Side-chain edits in a nanobody designed against a YafQ family toxin

The target is a type II toxin-antitoxin system YafQ family toxin from Gammaproteobacteria: MRRSCSRTSAYDVPAGRTHRFKKDVALARRRGKDLSKLRHILERLIAEEPLSDRHRDHPLIGDDVGRSECRVEPDWLLLYKLEGEDIIFERTGPHADLFR

The starting binder is a nanobody: QVQLVESGGGLVQAGDSLRLACAASGITSGIRDMGWFRQAPGKEREYIARITWFGDKTYYADSVKGRYTISRDNAKNTAYLQMNSLKPEDTANYYCAAIATILIDLDPIVKMYWGQGTQVTVSS

Here is the predicted structure of the unmutated complex.
């Protein structure tokens, strides 16, 4: 039985990432990528802390308003979306994989 | 890995005011909503109030609406509950709760954390 909580304490949603992001991470692991670099960026984004300039974090335009892109490495990108107070990690991988 | 510590409870008279504080420590970078629940002896835990991360939205249970005010200071990772016009039926153990996003294997998970509670006793 639930509680009288308007924001419900009982929900455990996989908020903050897409199913495809999970597959992308698994692929990055199989390719031998250093996932600690990705973890560092995810932690800073969750904390709403700025990324250093080398990550080239920037919002996307046009049909992708609300989405942002940053670089984990020169050819290792992270795509994420801001929805209100939430952040959703959508894709990660080399440019060729993400923009086909 | 979020720890919540409540303070400010005590014994007061009906009609008095009390201010509770809930300080979050540990890995606090992912904390979002914070709120308060209470549990009177022999009763189920009752939701009372919640405040969003940006502090722009607050929510209250009908039983305390108009008498209680929730606020937060994100620089201190602290939420406050101002309780006015206290009644004997407000006597309870008051619990702070927080919702946080944490990473488990690079998977962001929303978790709820609870404090140990602070006792508020309102005598007539």
């Amino acid at each position: 039985m639930r509680r009288s909580c308007s924001r419900t304490s009982a929900y455990d949603v996989p908020a903050g990432r897409t199913h495809r992001f999970k597959k992308d991470v698994a692929l990055a692991r199989r390719r031998g990528k250093d996932l600690s670099k990705l973890r560092h960026i995810l932690e800073r984004l969750i904390a709403e802390e700025p990324l250093s300039d080398r990550h080239r974090d920037h919002p996307l335009i046009g049909d992708d308003v609300g989405r942002s892109e940053c670089r984990v490495e020169p050819d290792w990108l992270l795509l994420y979306k801001l929805e209100g107070e939430d952040i959703i990690f959508e894709r990660t991988g080399p440019h060729a994989d993400l923009f086909r | 890995q979020v720890q919540l510590v409540e303070s400010g409870g005590g014994l007061v008279q009906a009609g008095d005011s009390l201010r509770l504080a809930c300080a979050a420590s540990g890995i606090t970078s992912g904390i979002r909503d914070m709120g308060w629940f209470r549990q009177a002896p022999g009763k189920e835990r009752e939701y009372i109030a919640r405040i969003t991360w940006f502090g722009d939205k607050t929510y209250y249970a009908d039983s305390v609406k108009g008498r209680y005010t929730i606020s937060r200071d994100n620089a201190k990772n602290t939420a406050y509950l101002q309780m006015n016009s206290l009644k004997p039926e407000d006597t309870a153990n008051y619990y702070c709760a927080a919702i946080a996003t944490i990473l488990i294997d690079l998977d962001p998970i929303v978790k709820m954390y609870w404090g140990q509670g602070t006792q508020v006793t309102v005598s007539s």

The site combines hydrophobic target residues, including Phe21, Leu42, Ile46 and Phe89, with basic Arg17, Lys22 and Arg29 and acidic Glu48, Glu85 and Asp86. Numbering runs sequentially along each chain, with no antibody scheme. All structures and binding effects here are computed, and none is measured.

Each step edits the reference, meaning the best binder so far, initially the starting nanobody. Edits carry forward only when a variant becomes the reference.

Problem 1. Binder Asp33 in CDR1 lies near target Glu85, Phe54 in CDR2 grazes target Glu48, and Met112 in CDR3 has no steady partner. What does D33A+F54S+M112Q do?

Solution. It is predicted to boost binding, and the variant becomes the reference. The pose shifts, Gln112 meets target Tyr11, and Ala33 and Ser54 make no lasting contact. Relief of charge repulsion may help, though no edit is isolated.

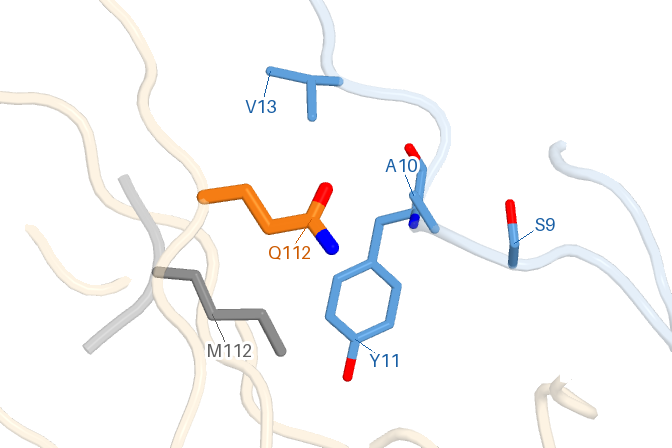
M112Q near target Ala10 and Tyr11, with the old side chain gray, the new one orange and target residues blue. The close-ups each come from a single predicted structure, whose polar contacts are dashed; the description keeps to bonds found in a majority of the models.

Problem 2. Binder Gly35 hydrogen-bonds through its backbone to target Tyr11. In CDR2, Arg50 touches that tyrosine and salt-bridges target Glu85, which binder Thr52 also contacts. How does G35E+R50N+T52D fare?

Solution. The variant is a poorer predicted binder. In a shifted pose, Glu35 and Asn50 only brush target Tyr11, while Asp52 sits near target Glu85. Trading attraction for repulsion probably contributes.

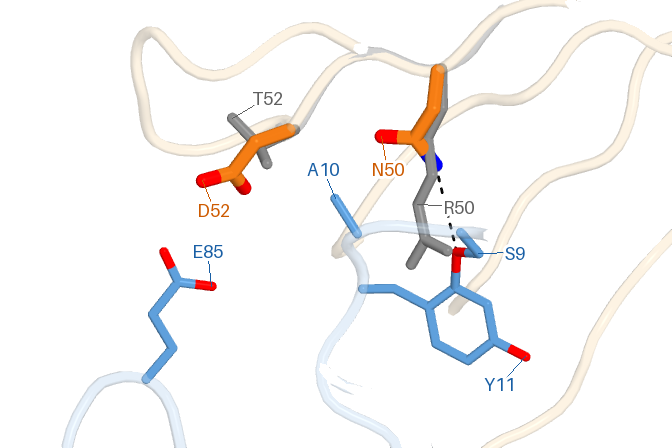
R50N+T52D near target Tyr11 and Glu85, with the old binder overlaid on the new pose.

Problem 3. Binder Arg32 in CDR1 salt-bridges target Glu48 and hydrogen-bonds to the target Ile46 backbone. Binder Arg50 and Ala97 touch target Tyr11. What follows from R32Y+R50W+A97W?

Solution. Predicted binding diminishes greatly, and no reliable pose emerges. Losing two arginine salt bridges while adding three bulky aromatics could explain it.

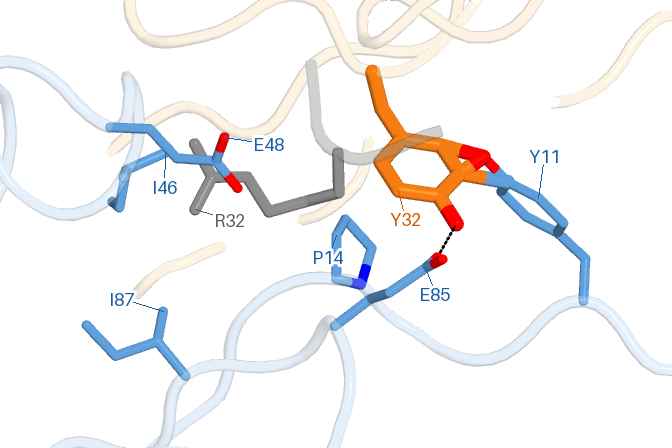
R32Y with target Ile46, Glu48 and Glu85.

Problem 4. Binder Ser54 has no steady contact. What happens when S54F restores the starting residue?

Solution. This edit is predicted to boost binding and joins the reference. Phe54 rests against target Ala47 and Glu48, while binder Arg32 gains a hydrogen bond to the target Glu85 backbone. The ring likely covers surface that serine cannot reach, so step 1 may have succeeded despite F54S.

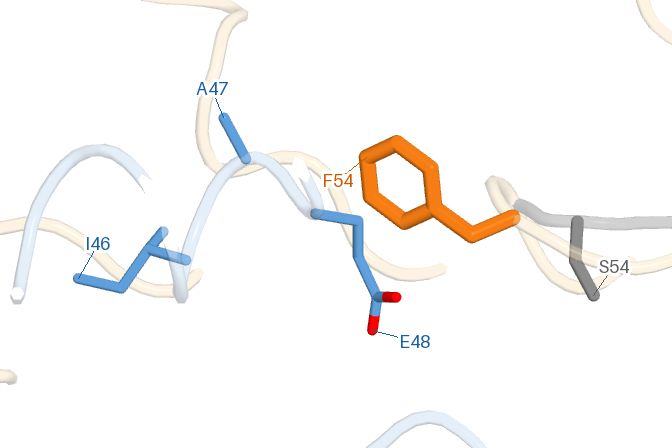
S54F beside target Ala47 and Glu48.

Problem 5. Binder Phe54 now lies against target Ala47 and Glu48. How does F54N compare?

Solution. Asparagine gives a poorer predicted binder. It only skims target Glu48, again suggesting that a small polar side chain covers this patch less well.

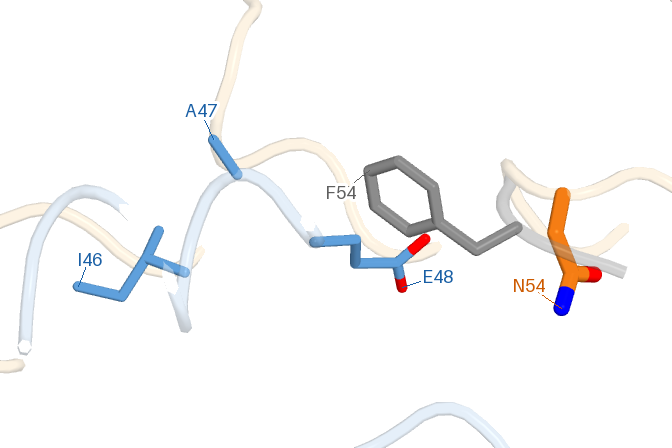
F54N beside target Ala47 and Glu48.

Problem 6. Binder Thr52 leans on target Glu85. What is the effect of T52N?

Solution. It is predicted to diminish binding. Asn52 keeps that contact, but binder Phe54 loses target Ala47. Threonine's branched shape may help position the loop.

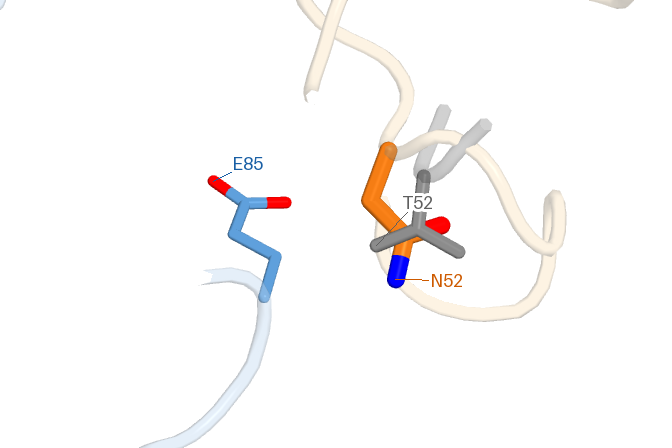
T52N next to target Glu85.

Problem 7. Binder Pro108 in CDR3 nestles against target Arg17, Phe21 and Phe89. Binder Arg50 and Ala97 still touch target Tyr11, with Arg50 also bridging to target Glu85. What does R50Y+A97Y+P108F do?

Solution. The result is a far poorer predicted binder with no dependable pose. Crowding by the rings and loss of the salt bridge are both plausible causes.

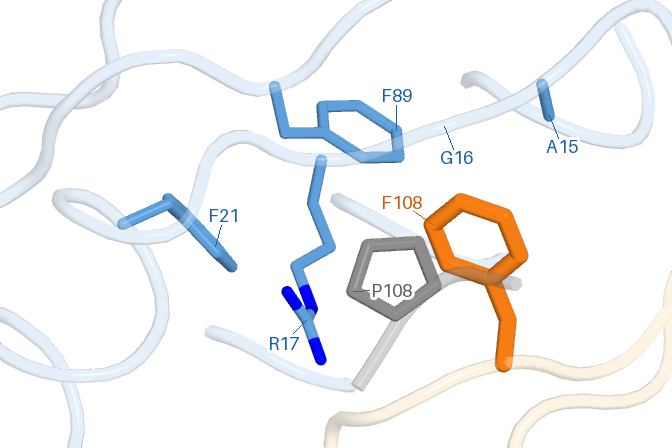
P108F with target Arg17, Phe21 and Phe89.

Problem 8. Binder Val110 in CDR3 contacts target Val13 and Pro14. How does V110D fare?

Solution. The edit is predicted to diminish binding sharply. Asp110 keeps only target Pro14, and the pose shifts. A carboxylate is probably costly to strip of water against this nonpolar patch.

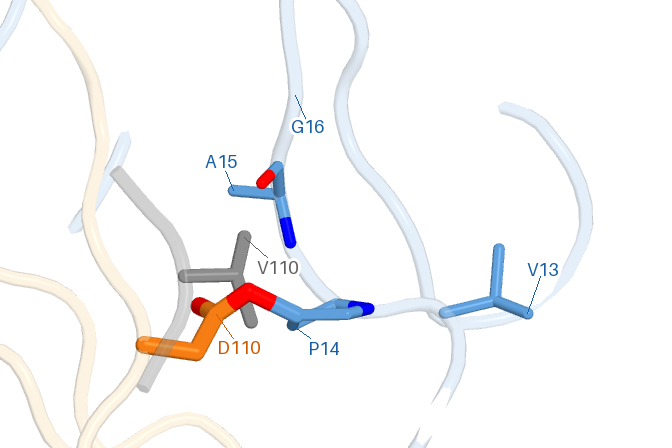
V110D beside target Val13 and Pro14.

Problem 9. Binder Asp56 in CDR2 has no steady partner. In CDR3, Ile99 touches target Tyr11, while Gln112 hydrogen-bonds to that tyrosine's backbone and touches target Ala10. What follows from D56G+I99R+Q112W?

Solution. This better predicted binder becomes the reference. The pose shifts, and Arg99 salt-bridges target Glu85 and Asp86. Gly56 makes no lasting contact, and Trp112 just grazes target Asp12. The new charge pairing is the likeliest reason, although the edits are not tested separately.

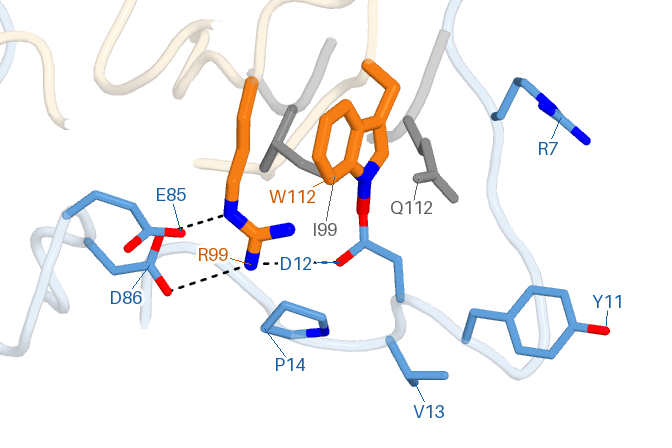
I99R+Q112W with target Tyr11, Asp12, Glu85 and Asp86.

Problem 10. Binder Asp107 in CDR3 salt-bridges target Arg17 and Lys22. What does D107N do?

Solution. Predicted binding is about unchanged, so the reference stays. Asn107 hydrogen-bonds to target Arg17, suggesting that a neutral polar contact can substitute for the charge.

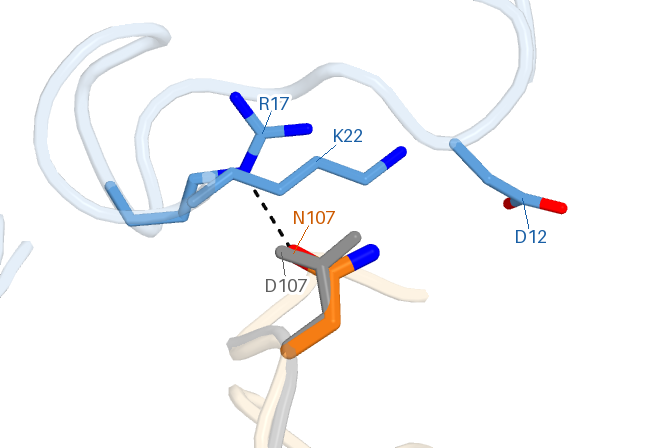
D107N with target Arg17 and Lys22.

Problem 11. Binder Arg32 engages target Glu48 and the backbones of target Ile46 and Glu85. In CDR3, Ile109 brushes target Gly16, and Lys111 has no steady partner. How does R32Y+I109E+K111V compare?

Solution. It yields a much poorer predicted binder. In a shifted pose, Tyr32 touches target Glu48 and Glu85 without arginine's hydrogen bonds or salt bridge. Neither Glu109 nor Val111 holds a contact, making position 32 the main suspect.

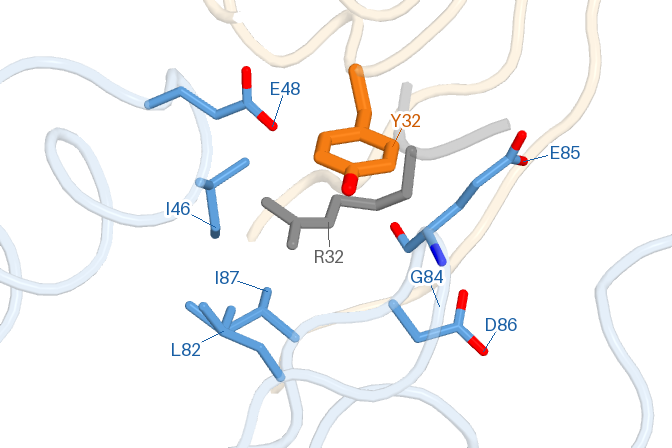
R32Y among target Ile46, Glu48, Glu85 and Ile87.

Problem 12. Binder Leu103 in CDR3 sits against Leu42 and Ile46 on a target helix. What is the effect of L103R?

Solution. Predicted binding is greatly diminished, and the binder cannot be placed with confidence. A long, charged side chain likely suits this hydrophobic surface badly.

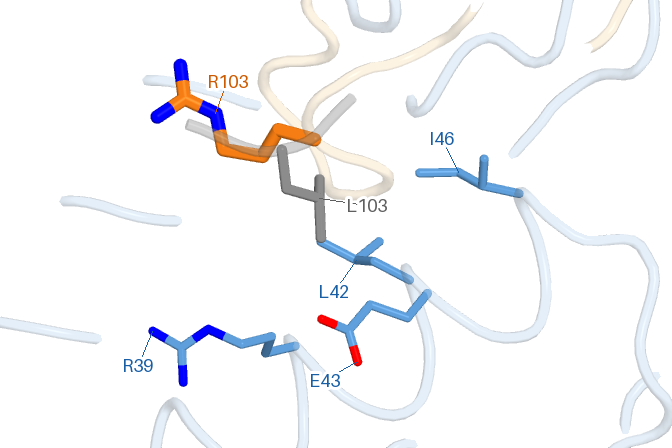
L103R near target Leu42 and Ile46, with the variant overlaid on the earlier design's pose.

Problem 13. Binder Arg32 has the polar contacts of step 11 and also touches target Ile87. What happens with R32A alone?

Solution. Alanine makes a far poorer predicted binder. Ala32 scarcely reaches target Glu85, and binder Phe54 loses target Ala47. This step isolates the arginine, whose value probably comes from combining reach, charge and hydrogen-bond donors.

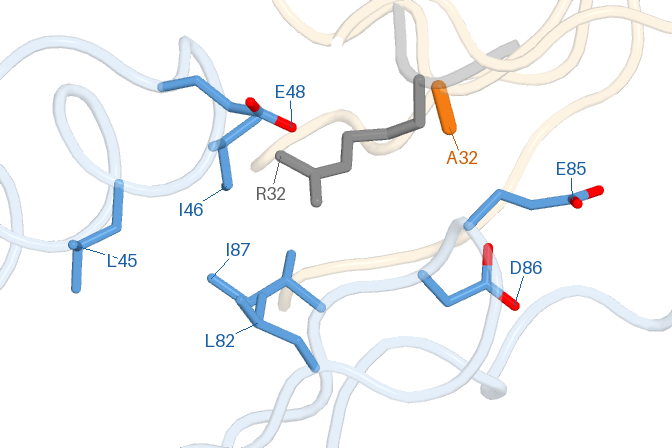
R32A among target Ile46, Glu48 and Glu85.

Problem 14. Binder Ile109 lightly contacts target Gly16. How does I109H fare?

Solution. Predicted binding stays roughly level, and the reference is kept. His109 has no steady partner, so this position seems peripheral.

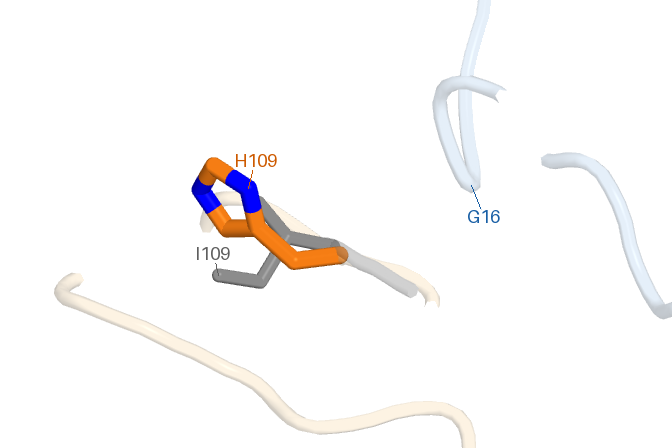
I109H near target Gly16.

Problem 15. Binder Arg32 and Phe54 both contact target Glu48. Binder Pro108 shares a backbone hydrogen bond with target Gly16 and touches target Arg17, Phe21 and Phe89. What does R32H+F54H+P108H do?

Solution. The combination is predicted to diminish binding severely. His32 retains only target Glu85, while His54 adds a hydrogen bond to the target Ala47 backbone. His108 contacts target Ile88 and Phe89 but leaves target Gly16, Arg17 and Phe21. Given step 13, losing Arg32 could suffice, so the other edits are hard to judge.

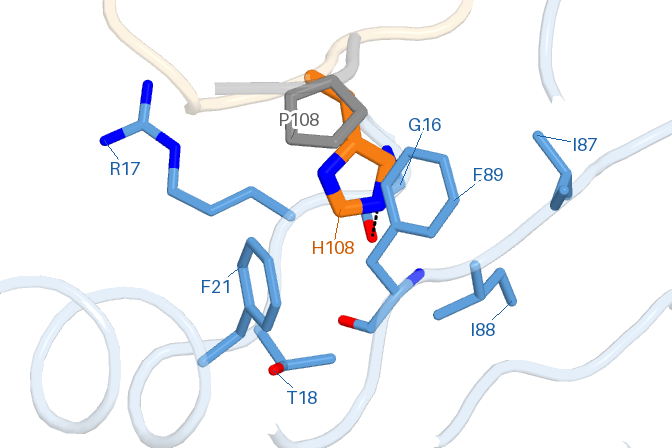
P108H with target Gly16, Phe21, Ile88 and Phe89.

Problem 16. Binder Arg50 now only grazes target Glu85, Phe54 covers target Ala47 and Glu48, and Tyr113 in CDR3 has no steady contact. What follows from R50V+F54Y+Y113H?

Solution. The variant is a poorer predicted binder, and its pose shifts. Tyr54 keeps the ring's contacts and hydrogen-bonds to the target Ala47 backbone, while Val50 and His113 hold no contact. These contacts do not explain the decline.

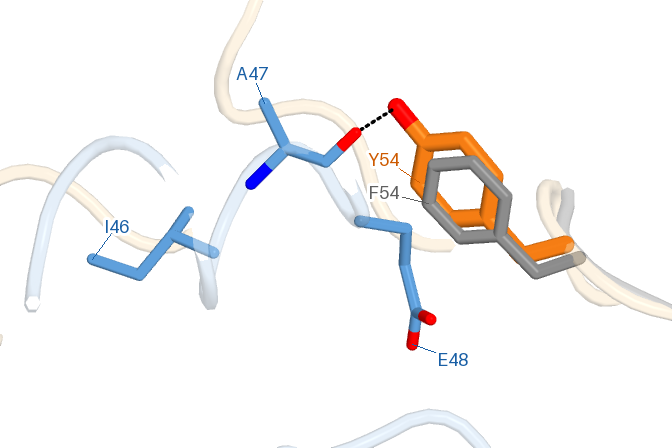
F54Y beside target Ala47 and Glu48.

Problem 17. Binder Thr101 in CDR3 rests on target Ile46. How does T101Y compare?

Solution. It is predicted to diminish binding. Tyr101 keeps target Ile46, reaches target Gly16 and hydrogen-bonds to the target Ile87 backbone. However, binder Arg32 loses its packing against target Glu85, and binder Pro108 loses target Phe21. The larger ring may gain contacts at its neighbors' expense.

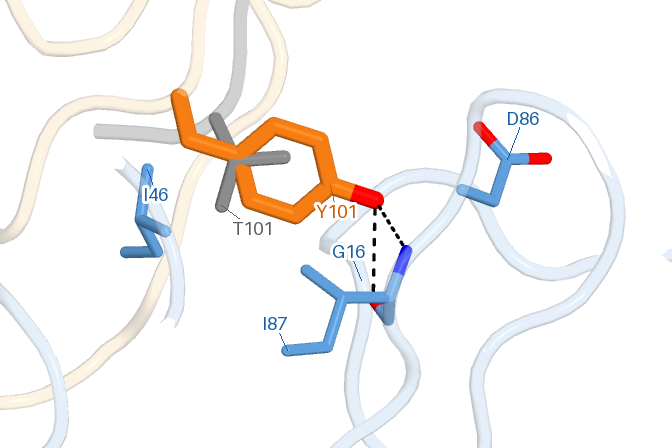
T101Y with target Gly16, Ile46 and Ile87.

The best design overall comes from step 9. It carries D33A+D56G+I99R+M112W relative to the start and is a far better predicted binder, with a confidently modelled interface: QVQLVESGGGLVQAGDSLRLACAASGITSGIRAMGWFRQAPGKEREYIARITWFGGKTYYADSVKGRYTISRDNAKNTAYLQMNSLKPEDTANYYCAARATILIDLDPIVKWYWGQGTQVTVSS

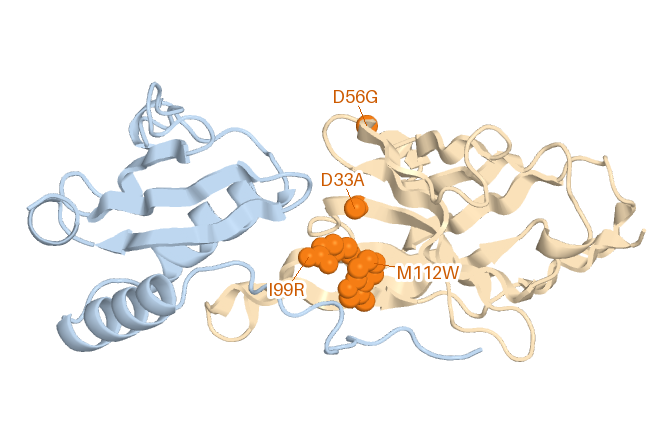
The final complex, with the target pale blue, the binder pale orange and side chains that differ from the start as orange spheres.

Against this target, the predictions favor positive charge facing Glu48, Glu85 and Asp86. Binder Arg32 has the clearest support, while Arg99 is supported only as part of a combined edit. They also favor nonpolar packing: binder Phe54 against target Ala47 and Glu48, binder Leu103 against target Leu42 and Ile46, and valine over aspartate at binder position 110.

Binder Leu106 and Pro108 extend the modelled hydrophobic interface, and binder Asp105 pairs with target Arg29, though none of these is tested alone. Compact threonines are preferred to the replacements tried at binder positions 52 and 101. Position 107 accepts aspartate or asparagine, and position 109 accepts isoleucine or histidine.

The predictions argue against replacing binder Arg32, placing acids beside target Glu85, putting charges on hydrophobic patches, or adding bulky rings that may displace neighboring contacts.